# Mutating a helical minibinder against a DbpA RNA binding domain

The target was a DbpA RNA binding domain-containing protein from Eubacteriales, and the sequence used may represent a single domain of it.

Target sequence: MHSEVTRIYLNAGKKKKIRIIDIVGTFSNIKGINNEDIGVIEVHDLYSYVDVLNYKGEKFLKDYNQINIKKKLVKVRRDNKI

Starting design, a minibinder of 83 residues: MEEDEEERKEIIIVIEIFANQFKYRADKEDEELLIKLAKTLAELIKETFGKDAEKFLDYLISKGYFKNNPPAFIEAVKKALKQ

Modelled complex:
């Protein structure tokens, strides 16, 4: 079943000076994603998680395996719960 | 020039959107989700206002930004600000 919420792993965190607002700004500028589509954000030292809501995360993951945040190339993937 | 004020206004708008959006998700009986949403909002406030984060949260409460949120969510945000 297609999930409403998709948790996305980012291979960047506090060590690269990533802030929550940087993640929000980056994702809200992706086609089809707005501020209202962004949920839980966790910023750890070396990685981050962001939830994309409203069934929009699966399309994002089909189109992207990396993105620029603060001019830094950041790898993205679905969070491996297993 | 008032460019820093404009950036702060944009961040405050994001905080307001998150507060309003998170109420619909924090109404669920999912304590883990409620705590994580509260932490997201708290960290955004802290990274924006630093030592003034609790004062800013009190300001938002007084302005009615959380009037439709369950009390447990507001308490979770307060707790997260202190971590």
């Amino acid at each position: 079943m297609h999930s409403e919420v998709t948790r996305i792993y980012l291979n960047a965190g506090k060590k690269k000076k990533i802030r929550i607002i940087d993640i929000v700004g980056t994702f809200s500028n992706i086609k089809g994603i707005n501020n209202e589509d962004i949920g839980v954000i966790e910023v750890h030292d070396l990685y981050s998680y962001v939830d994309v809501l409203n069934y929009k995360g699966e399309k994002f993951l089909k189109d992207y395996n990396q993105i620029n945040i603060k001019k830094k190339l950041v790898k993205v993937r679905r969070d491996n719960k297993i | 020039m008032e460019e820093d004020e404009e950036e702060r206004k944009e961040i405050i708008i994001v905080i307001e959107i998150f507060a309003n959006q998170f109420k619909y998700r924090a109404d669920k009986e999912d304590e883990e989700l409620l705590i994580k949403l509260a932490k997201t909002l708290a960290e955004l406030i802290k990274e924006t206002f630093g030592k003034d984060a609790e004062k800013f949260l009190d300001y938002l409460i007084s302005k009615g930004y959380f009037k439709n949120n369950p009390p447990a969510f507001i308490e979770a945000v307060k707790k997260a600000l202190k971590q």

All structures and binding effects described here were computed, and none was measured.

The starting design laid two helices against the target. On binder helix 1, Ile11 and Val14 rested against target Ile21, while Phe18 met target Val24 and Ile38. Farther along, binder Gln21 hydrogen-bonded to the backbone of target Ile38, and binder Arg25 formed a salt bridge with target Glu4.

On binder helix 2, Lys36 and Leu37 covered Val40 in a target strand, and Thr40 hydrogen-bonded to the backbone of target Ile41. Binder Glu43, Leu44 and Glu47 gathered around target Ile20, with Glu47 bonding to the backbone of target Ile20 and Ile21.

## Trial 1: p.Glu10Leu

Predicted affinity fell sharply with p.Glu10Leu. Binder Glu10, on helix 1, had no steady contact with the target. Leucine reached target Ile21, but binder Ile11 lost its contact with that same residue. The new hydrophobic side chain may therefore have displaced useful packing instead of adding to it.

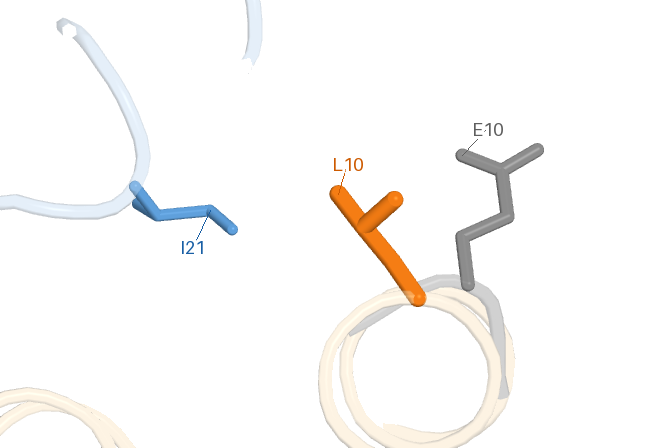
Close-up of p.Glu10Leu near target Ile21, with the old side chain gray, the new one orange and the target's residues blue. Dashes in these pictures mark polar contacts in a single prediction; only those that persist from model to model count as bonds in the text.

## Trial 2: p.Arg25Gln

The p.Arg25Gln variant was expected to be a stronger binder and became the working design. On helix 1, arginine had paired with target Glu4, leaned on target Leu53 and hydrogen-bonded to target Asn54. Glutamine merely grazed that leucine. Losing contacts did not explain the gain, although an exposed salt bridge can be worth little once the costs of shedding water and immobilizing a long side chain are paid.

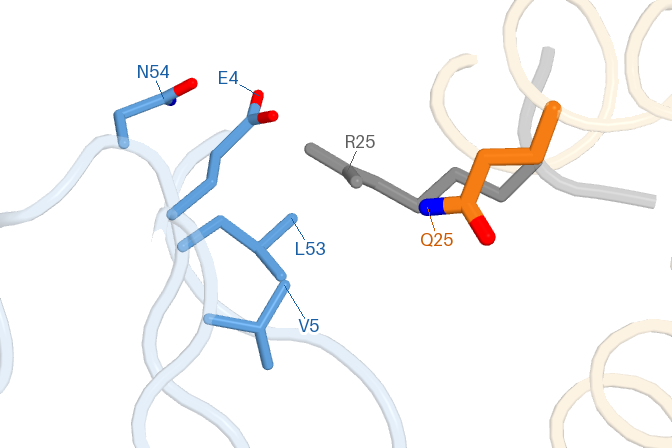
The p.Arg25Gln site with target Glu4, Val5, Leu53 and Asn54.

## Trial 3: p.Gln25Tyr

With p.Gln25Tyr, the design came out behind in the prediction, so glutamine stayed. Where glutamine had hardly reached the target, tyrosine lay against target Val40 and Leu53 and hydrogen-bonded to target Asp51 and the Val40 backbone. Binder Lys28 also gained a salt bridge with target Glu4. Both larger residues at this position thus made more contacts than glutamine yet fared worse, suggesting that bulk carried a cost here.

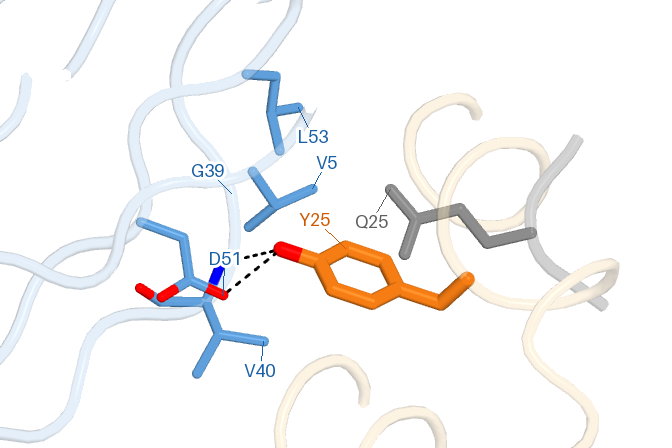
The p.Gln25Tyr site near target Val40, Asp51 and Leu53, with the old binder laid onto the new pose.

## Trial 4: p.Leu33Met + p.Lys36Arg

The helix 2 pair p.Leu33Met + p.Lys36Arg was predicted to be harmful. Methionine, like leucine before it, only brushed target Val40. Arginine kept the lysine's contact with that valine and added a salt bridge to target Asp51, but still placed a positive charge near target Arg7. These contacts offered no clear cause, and neither mutation was tested alone.

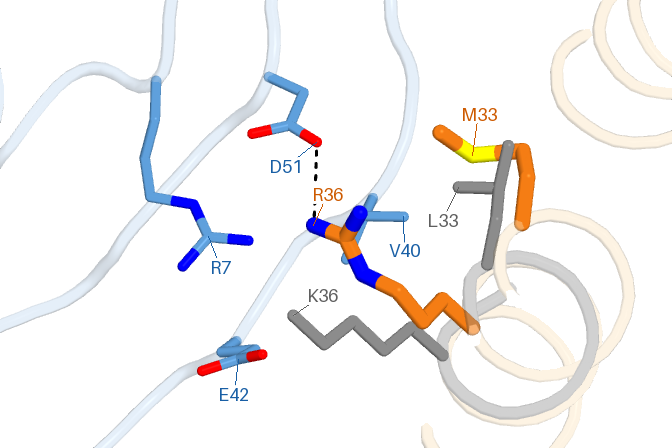
The p.Leu33Met + p.Lys36Arg pair with target Arg7, Val40, Glu42 and Asp51.

## Trial 5: p.Glu43Asn + p.Leu44Ala

Predicted affinity rose with p.Glu43Asn + p.Leu44Ala, and both mutations joined p.Arg25Gln in the working design. Each shortened a side chain on helix 2. Binder Asn43 largely withdrew from target Ile20, while Ala44 kept that contact but gave up the leucine's contact with target Ile21.

Elsewhere, binder Glu10 gained packing against target Ile21, binder Phe18 against target Ile41, and binder Thr40 against target Ile20, although binder Glu47 lost its hydrogen bond to the target Ile21 backbone. Smaller side chains may have let the helices settle more snugly, but the credit could not be assigned to either mutation.

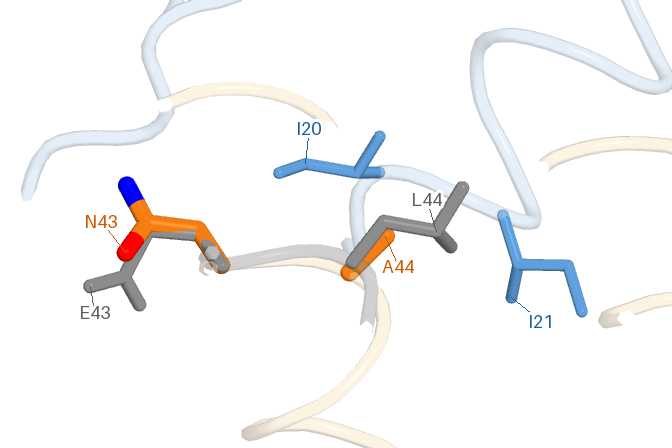
The p.Glu43Asn + p.Leu44Ala pair beside target Ile20 and Ile21.

## Trial 6: p.Thr40Leu

The mutation p.Thr40Leu was predicted to be severely damaging. On helix 2, threonine had nestled against target Ile20 and Ile41 while hydrogen-bonding to the latter's backbone. With leucine, the binder could not be placed reliably on the target. Leucine is larger and has no hydroxyl, so it plausibly crowded the site and left a backbone group without a partner.

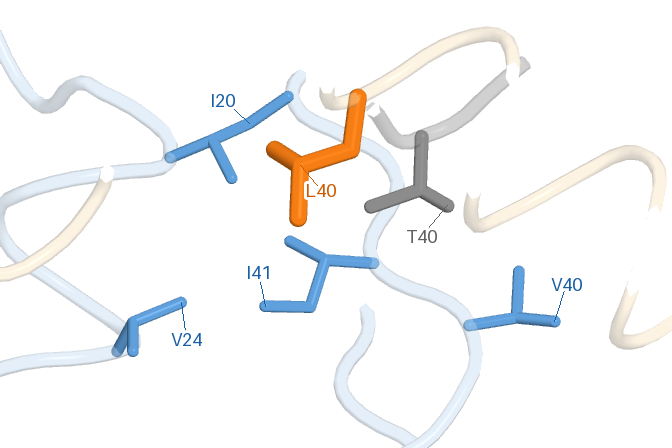
The p.Thr40Leu variant laid onto the earlier design's pose, with target Ile20, Val24, Val40 and Ile41.

## Trial 7: p.Lys28Arg

The design carrying p.Lys28Arg came out far behind in the prediction. Neither lysine nor arginine at this helix 1 position made a steady target contact, and both are positively charged. The contacts left this result unexplained.

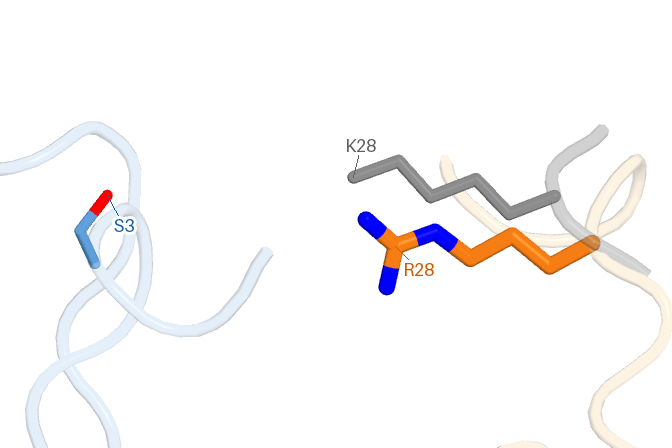
The p.Lys28Arg site with target Ser3.

## Trial 8: p.Val14Ala + p.Lys51Asp

A much weaker binder was expected from p.Val14Ala + p.Lys51Asp. Binder Val14, on helix 1, had spanned target Ile21 and Val24, whereas alanine reached only the isoleucine. The pose shifted, separating binder Glu10 from target Ile21 and binder Phe18 from target Ile41, and breaking the bond from binder Gln21 to the target Glu36 backbone. Lost hydrophobic bulk was a plausible cause. Binder position 51, in a loop, had no steady target contact before or after, but its charge reversal could also have contributed.

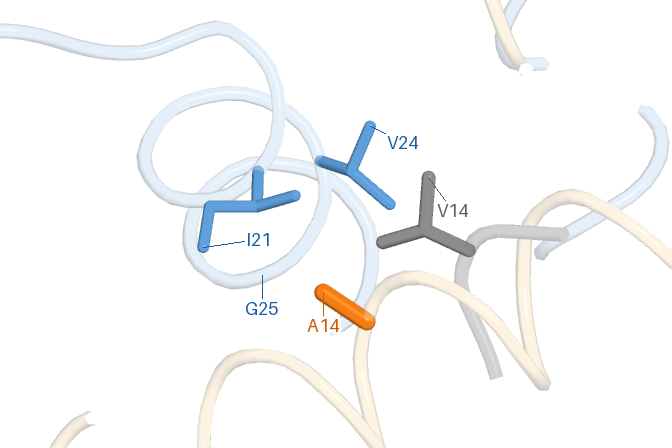
The p.Val14Ala site with target Ile21, Val24 and Gly25.

## Trial 9: p.Glu10Leu

Tried on the updated working design, p.Glu10Leu was again predicted to be very harmful. Binder Glu10 now rested on target Ile21, but leucine only skimmed target Ile21 and Gly25, and binder Phe18 lost touch with target Ile41. Glutamate may have suited this edge of the interface in both designs because its charged tip is comfortable in water.

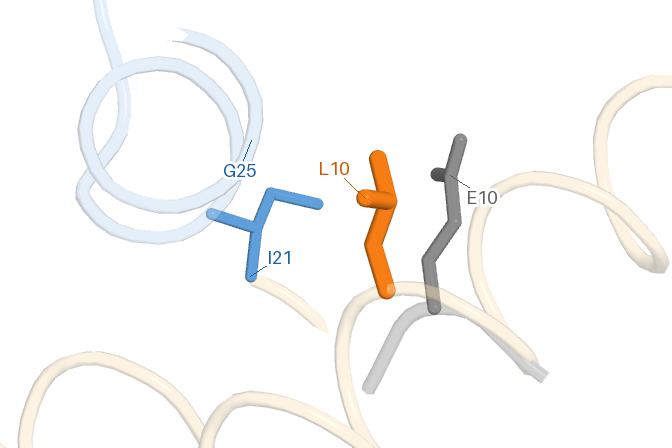
The p.Glu10Leu site beside target Ile21 and Gly25.

## Trial 10: p.Glu47Phe

Predicted affinity fell steeply with p.Glu47Phe. On helix 2, glutamate had lain along target Arg19 and Ile20 and hydrogen-bonded to the Ile20 backbone. The variant had no dependable binding pose. A carboxylate suits the free backbone amides at the start of a helix, and an aromatic ring probably could not replace that anchor.

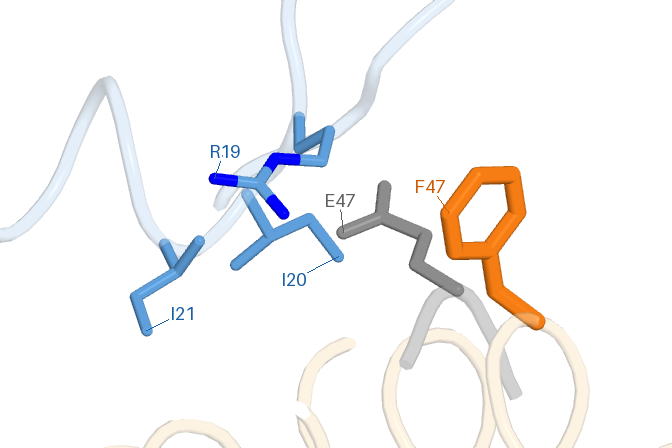
The p.Glu47Phe site with target Arg19, Ile20 and Ile21.

## Trial 11: p.Glu10Leu + p.Gln25Tyr

Combining p.Glu10Leu + p.Gln25Tyr put the design far behind in the prediction. Binder Tyr25 met target Leu53 more fully than glutamine had, and binder Glu7 gained contact with target Ile21, but binder Leu10 made only glancing contact with that isoleucine. Each mutation had been unfavorable alone, and pairing them brought no rescue.

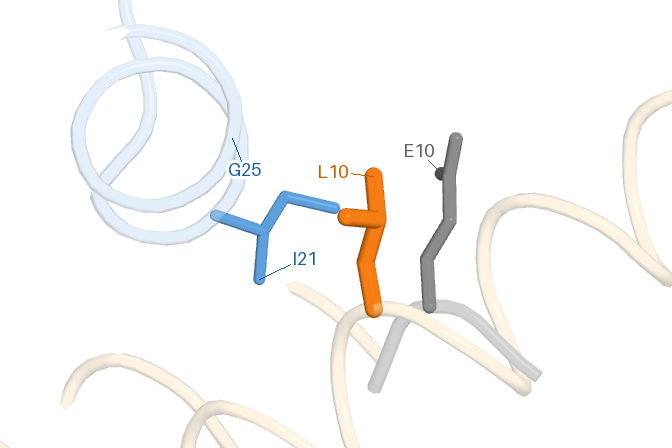
The p.Glu10Leu mutation of this pair, with target Ile21 and Gly25.

## Trial 12: p.Glu7Asp + p.Gln25Tyr

The p.Glu7Asp + p.Gln25Tyr variant was expected to be a far weaker binder. On helix 1, aspartate turned the glutamate's faint contact with target Arg19 into a salt bridge, and tyrosine again settled on target Leu53. These apparent gains did not account for the outcome, and the tyrosine's presence prevented a separate judgment of the aspartate.

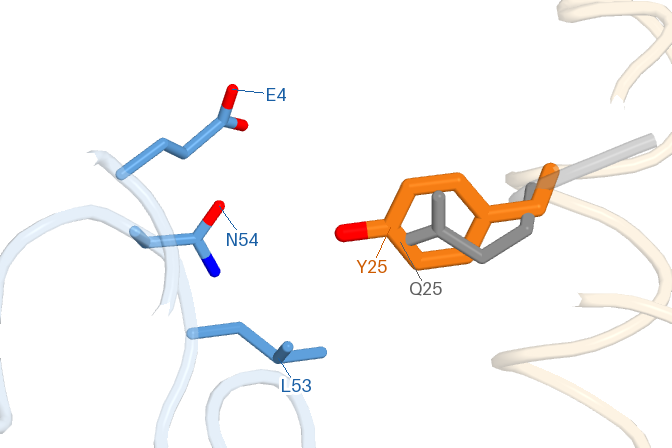
The p.Gln25Tyr site with target Glu4, Leu53 and Asn54.

## Trial 13: p.Ile11Met + p.Gln25Tyr

Together, p.Ile11Met + p.Gln25Tyr were predicted to be highly damaging. Methionine preserved the helix 1 contact with target Ile21, while tyrosine scarcely reached target Leu53. The binder shifted and made some new contacts, but its Phe18 left target Ile41 and its Thr40 lost the hydrogen bond to that residue's backbone. Those central losses may have outweighed the gains.

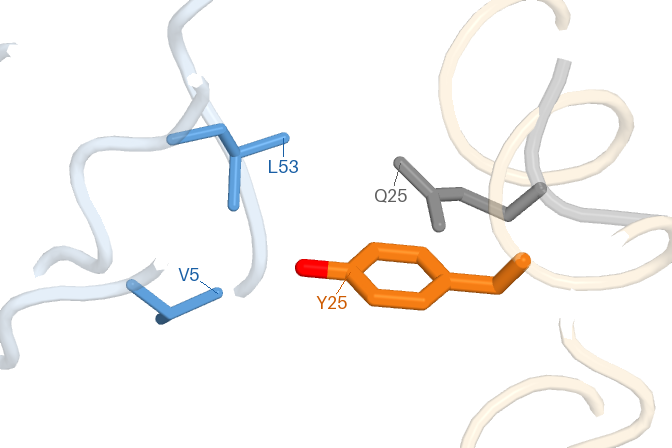
The p.Gln25Tyr site with target Val5 and Leu53.

## Trial 14: p.Tyr24Glu

The mutation p.Tyr24Glu was predicted to be tolerated, with essentially no change, and was not carried forward. Tyrosine on helix 1 had no steady target contact, and glutamate only grazed target Glu36. The close approach of like charges between binder Lys36 and target Arg7 disappeared, without an evident net benefit.

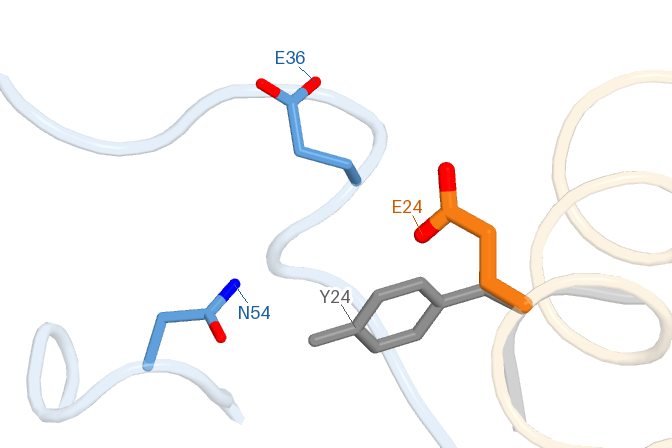
The p.Tyr24Glu site with target Glu36 and Asn54.

## Trial 15: p.Ile13Leu + p.Phe18Met

With p.Ile13Leu + p.Phe18Met, both on helix 1, predicted affinity fell a long way. Binder Leu13 gained a contact with target Val24 that isoleucine had lacked. However, binder Phe18 had covered target Val24, Gly39 and Ile41, and methionine only brushed target Ile38 and Gly39. Losing the ring was the likelier cause, although this trial did not isolate it.

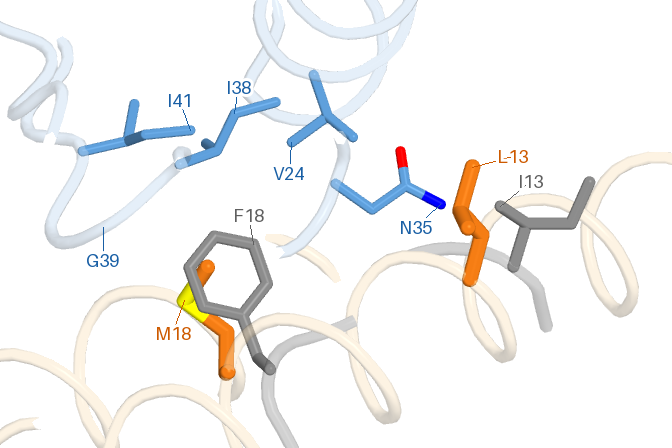
The p.Ile13Leu + p.Phe18Met pair with target Val24, Ile38, Gly39 and Ile41.

## Trial 16: p.Ala44Gln

Introducing p.Ala44Gln was predicted to be very harmful. Alanine on helix 2 had sat against target Ile20, and with glutamine no trustworthy pose emerged. Both leucine and alanine had been accommodated here, so the trouble may have been a polar amide facing a hydrophobic surface, more than size alone.

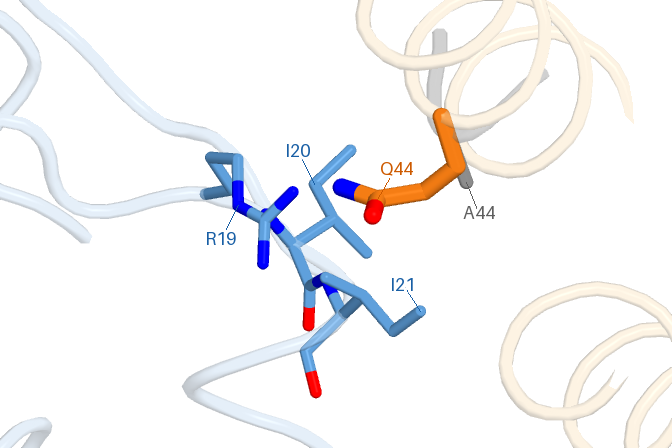
The p.Ala44Gln variant laid onto the earlier design's pose, with target Arg19, Ile20 and Ile21.

## Trial 17: p.Phe18Gln

The p.Phe18Gln variant came out far behind in the prediction. Without the ring that had bridged target Val24, Gly39 and Ile41, the binder's placement became uncertain. Glycine leaves room for a flat ring to lie close to a strand, and flexible, polar glutamine was presumably a poor substitute.

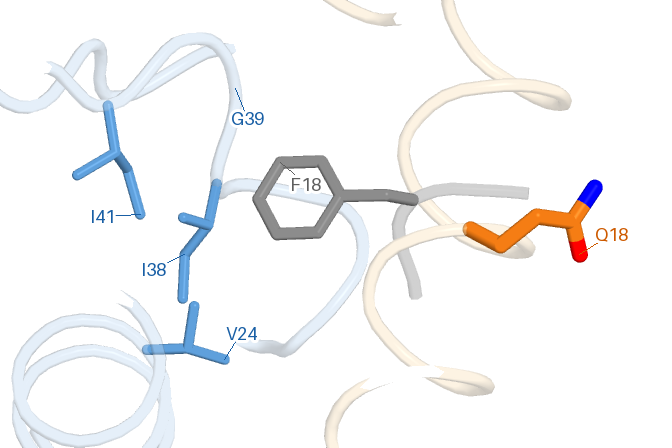
The p.Phe18Gln site with target Val24, Ile38, Gly39 and Ile41.

## Trial 18: p.Phe18Leu

With p.Phe18Leu, the design was expected to be a much weaker binder. Leucine retained contact with target Val24 but not target Gly39 or Ile41. Binder Phe22 picked up the glycine, while binder Glu10 and Thr40 lost their packing against target Ile21 and Ile20, respectively. Hydrophobicity alone seemed insufficient without the breadth of the ring.

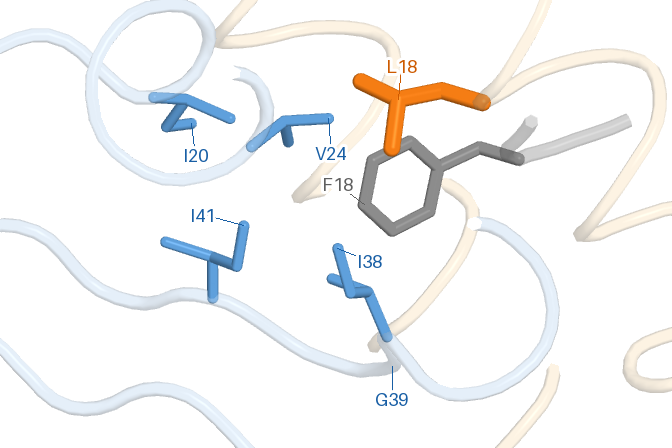
The p.Phe18Leu site with target Ile20, Val24, Gly39 and Ile41.

## The final design: p.Arg25Gln + p.Glu43Asn + p.Leu44Ala

The best design overall carried the mutations from trials 2 and 5. It came out far ahead of the starting design in the prediction, with a confidently modelled interface.

Final sequence: MEEDEEERKEIIIVIEIFANQFKYQADKEDEELLIKLAKTLANAIKETFGKDAEKFLDYLISKGYFKNNPPAFIEAVKKALKQ

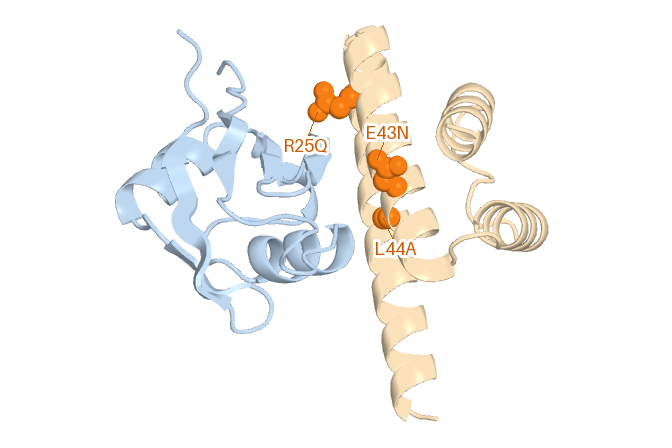
The whole final complex, with the target pale blue, the binder pale orange and the side chains that differ from the start as orange spheres.

## What this target wants from a binder

The predictions favored close, mostly nonpolar coverage of target Ile20, Ile21 and Val24 and of the target strand from Gly39 to Ile41. The binder supplied this through Ile11, Val14, Leu37 and, most clearly, the aromatic Phe18, for which no tested replacement served. They also favored keeping polar side chains that bond to the target backbone, namely binder Thr40 and Glu47. Binder Gln21 made similar bonds but, like Leu37, was never varied.

Around these anchors, the preferred binder residues were glutamate at position 10, glutamine at 25, and the compact pair of asparagine at 43 and alanine at 44. The predictions argued against hydrophobic replacements for the backbone anchors, glutamine at 18 or 44, leucine at 10, tyrosine at 25 and, for unclear reasons, arginine at 28. Variants that added salt bridges or packing at the rim repeatedly fared worse, so the modelled advantage appeared to lie in preserving the central fit and keeping nearby side chains modest in size.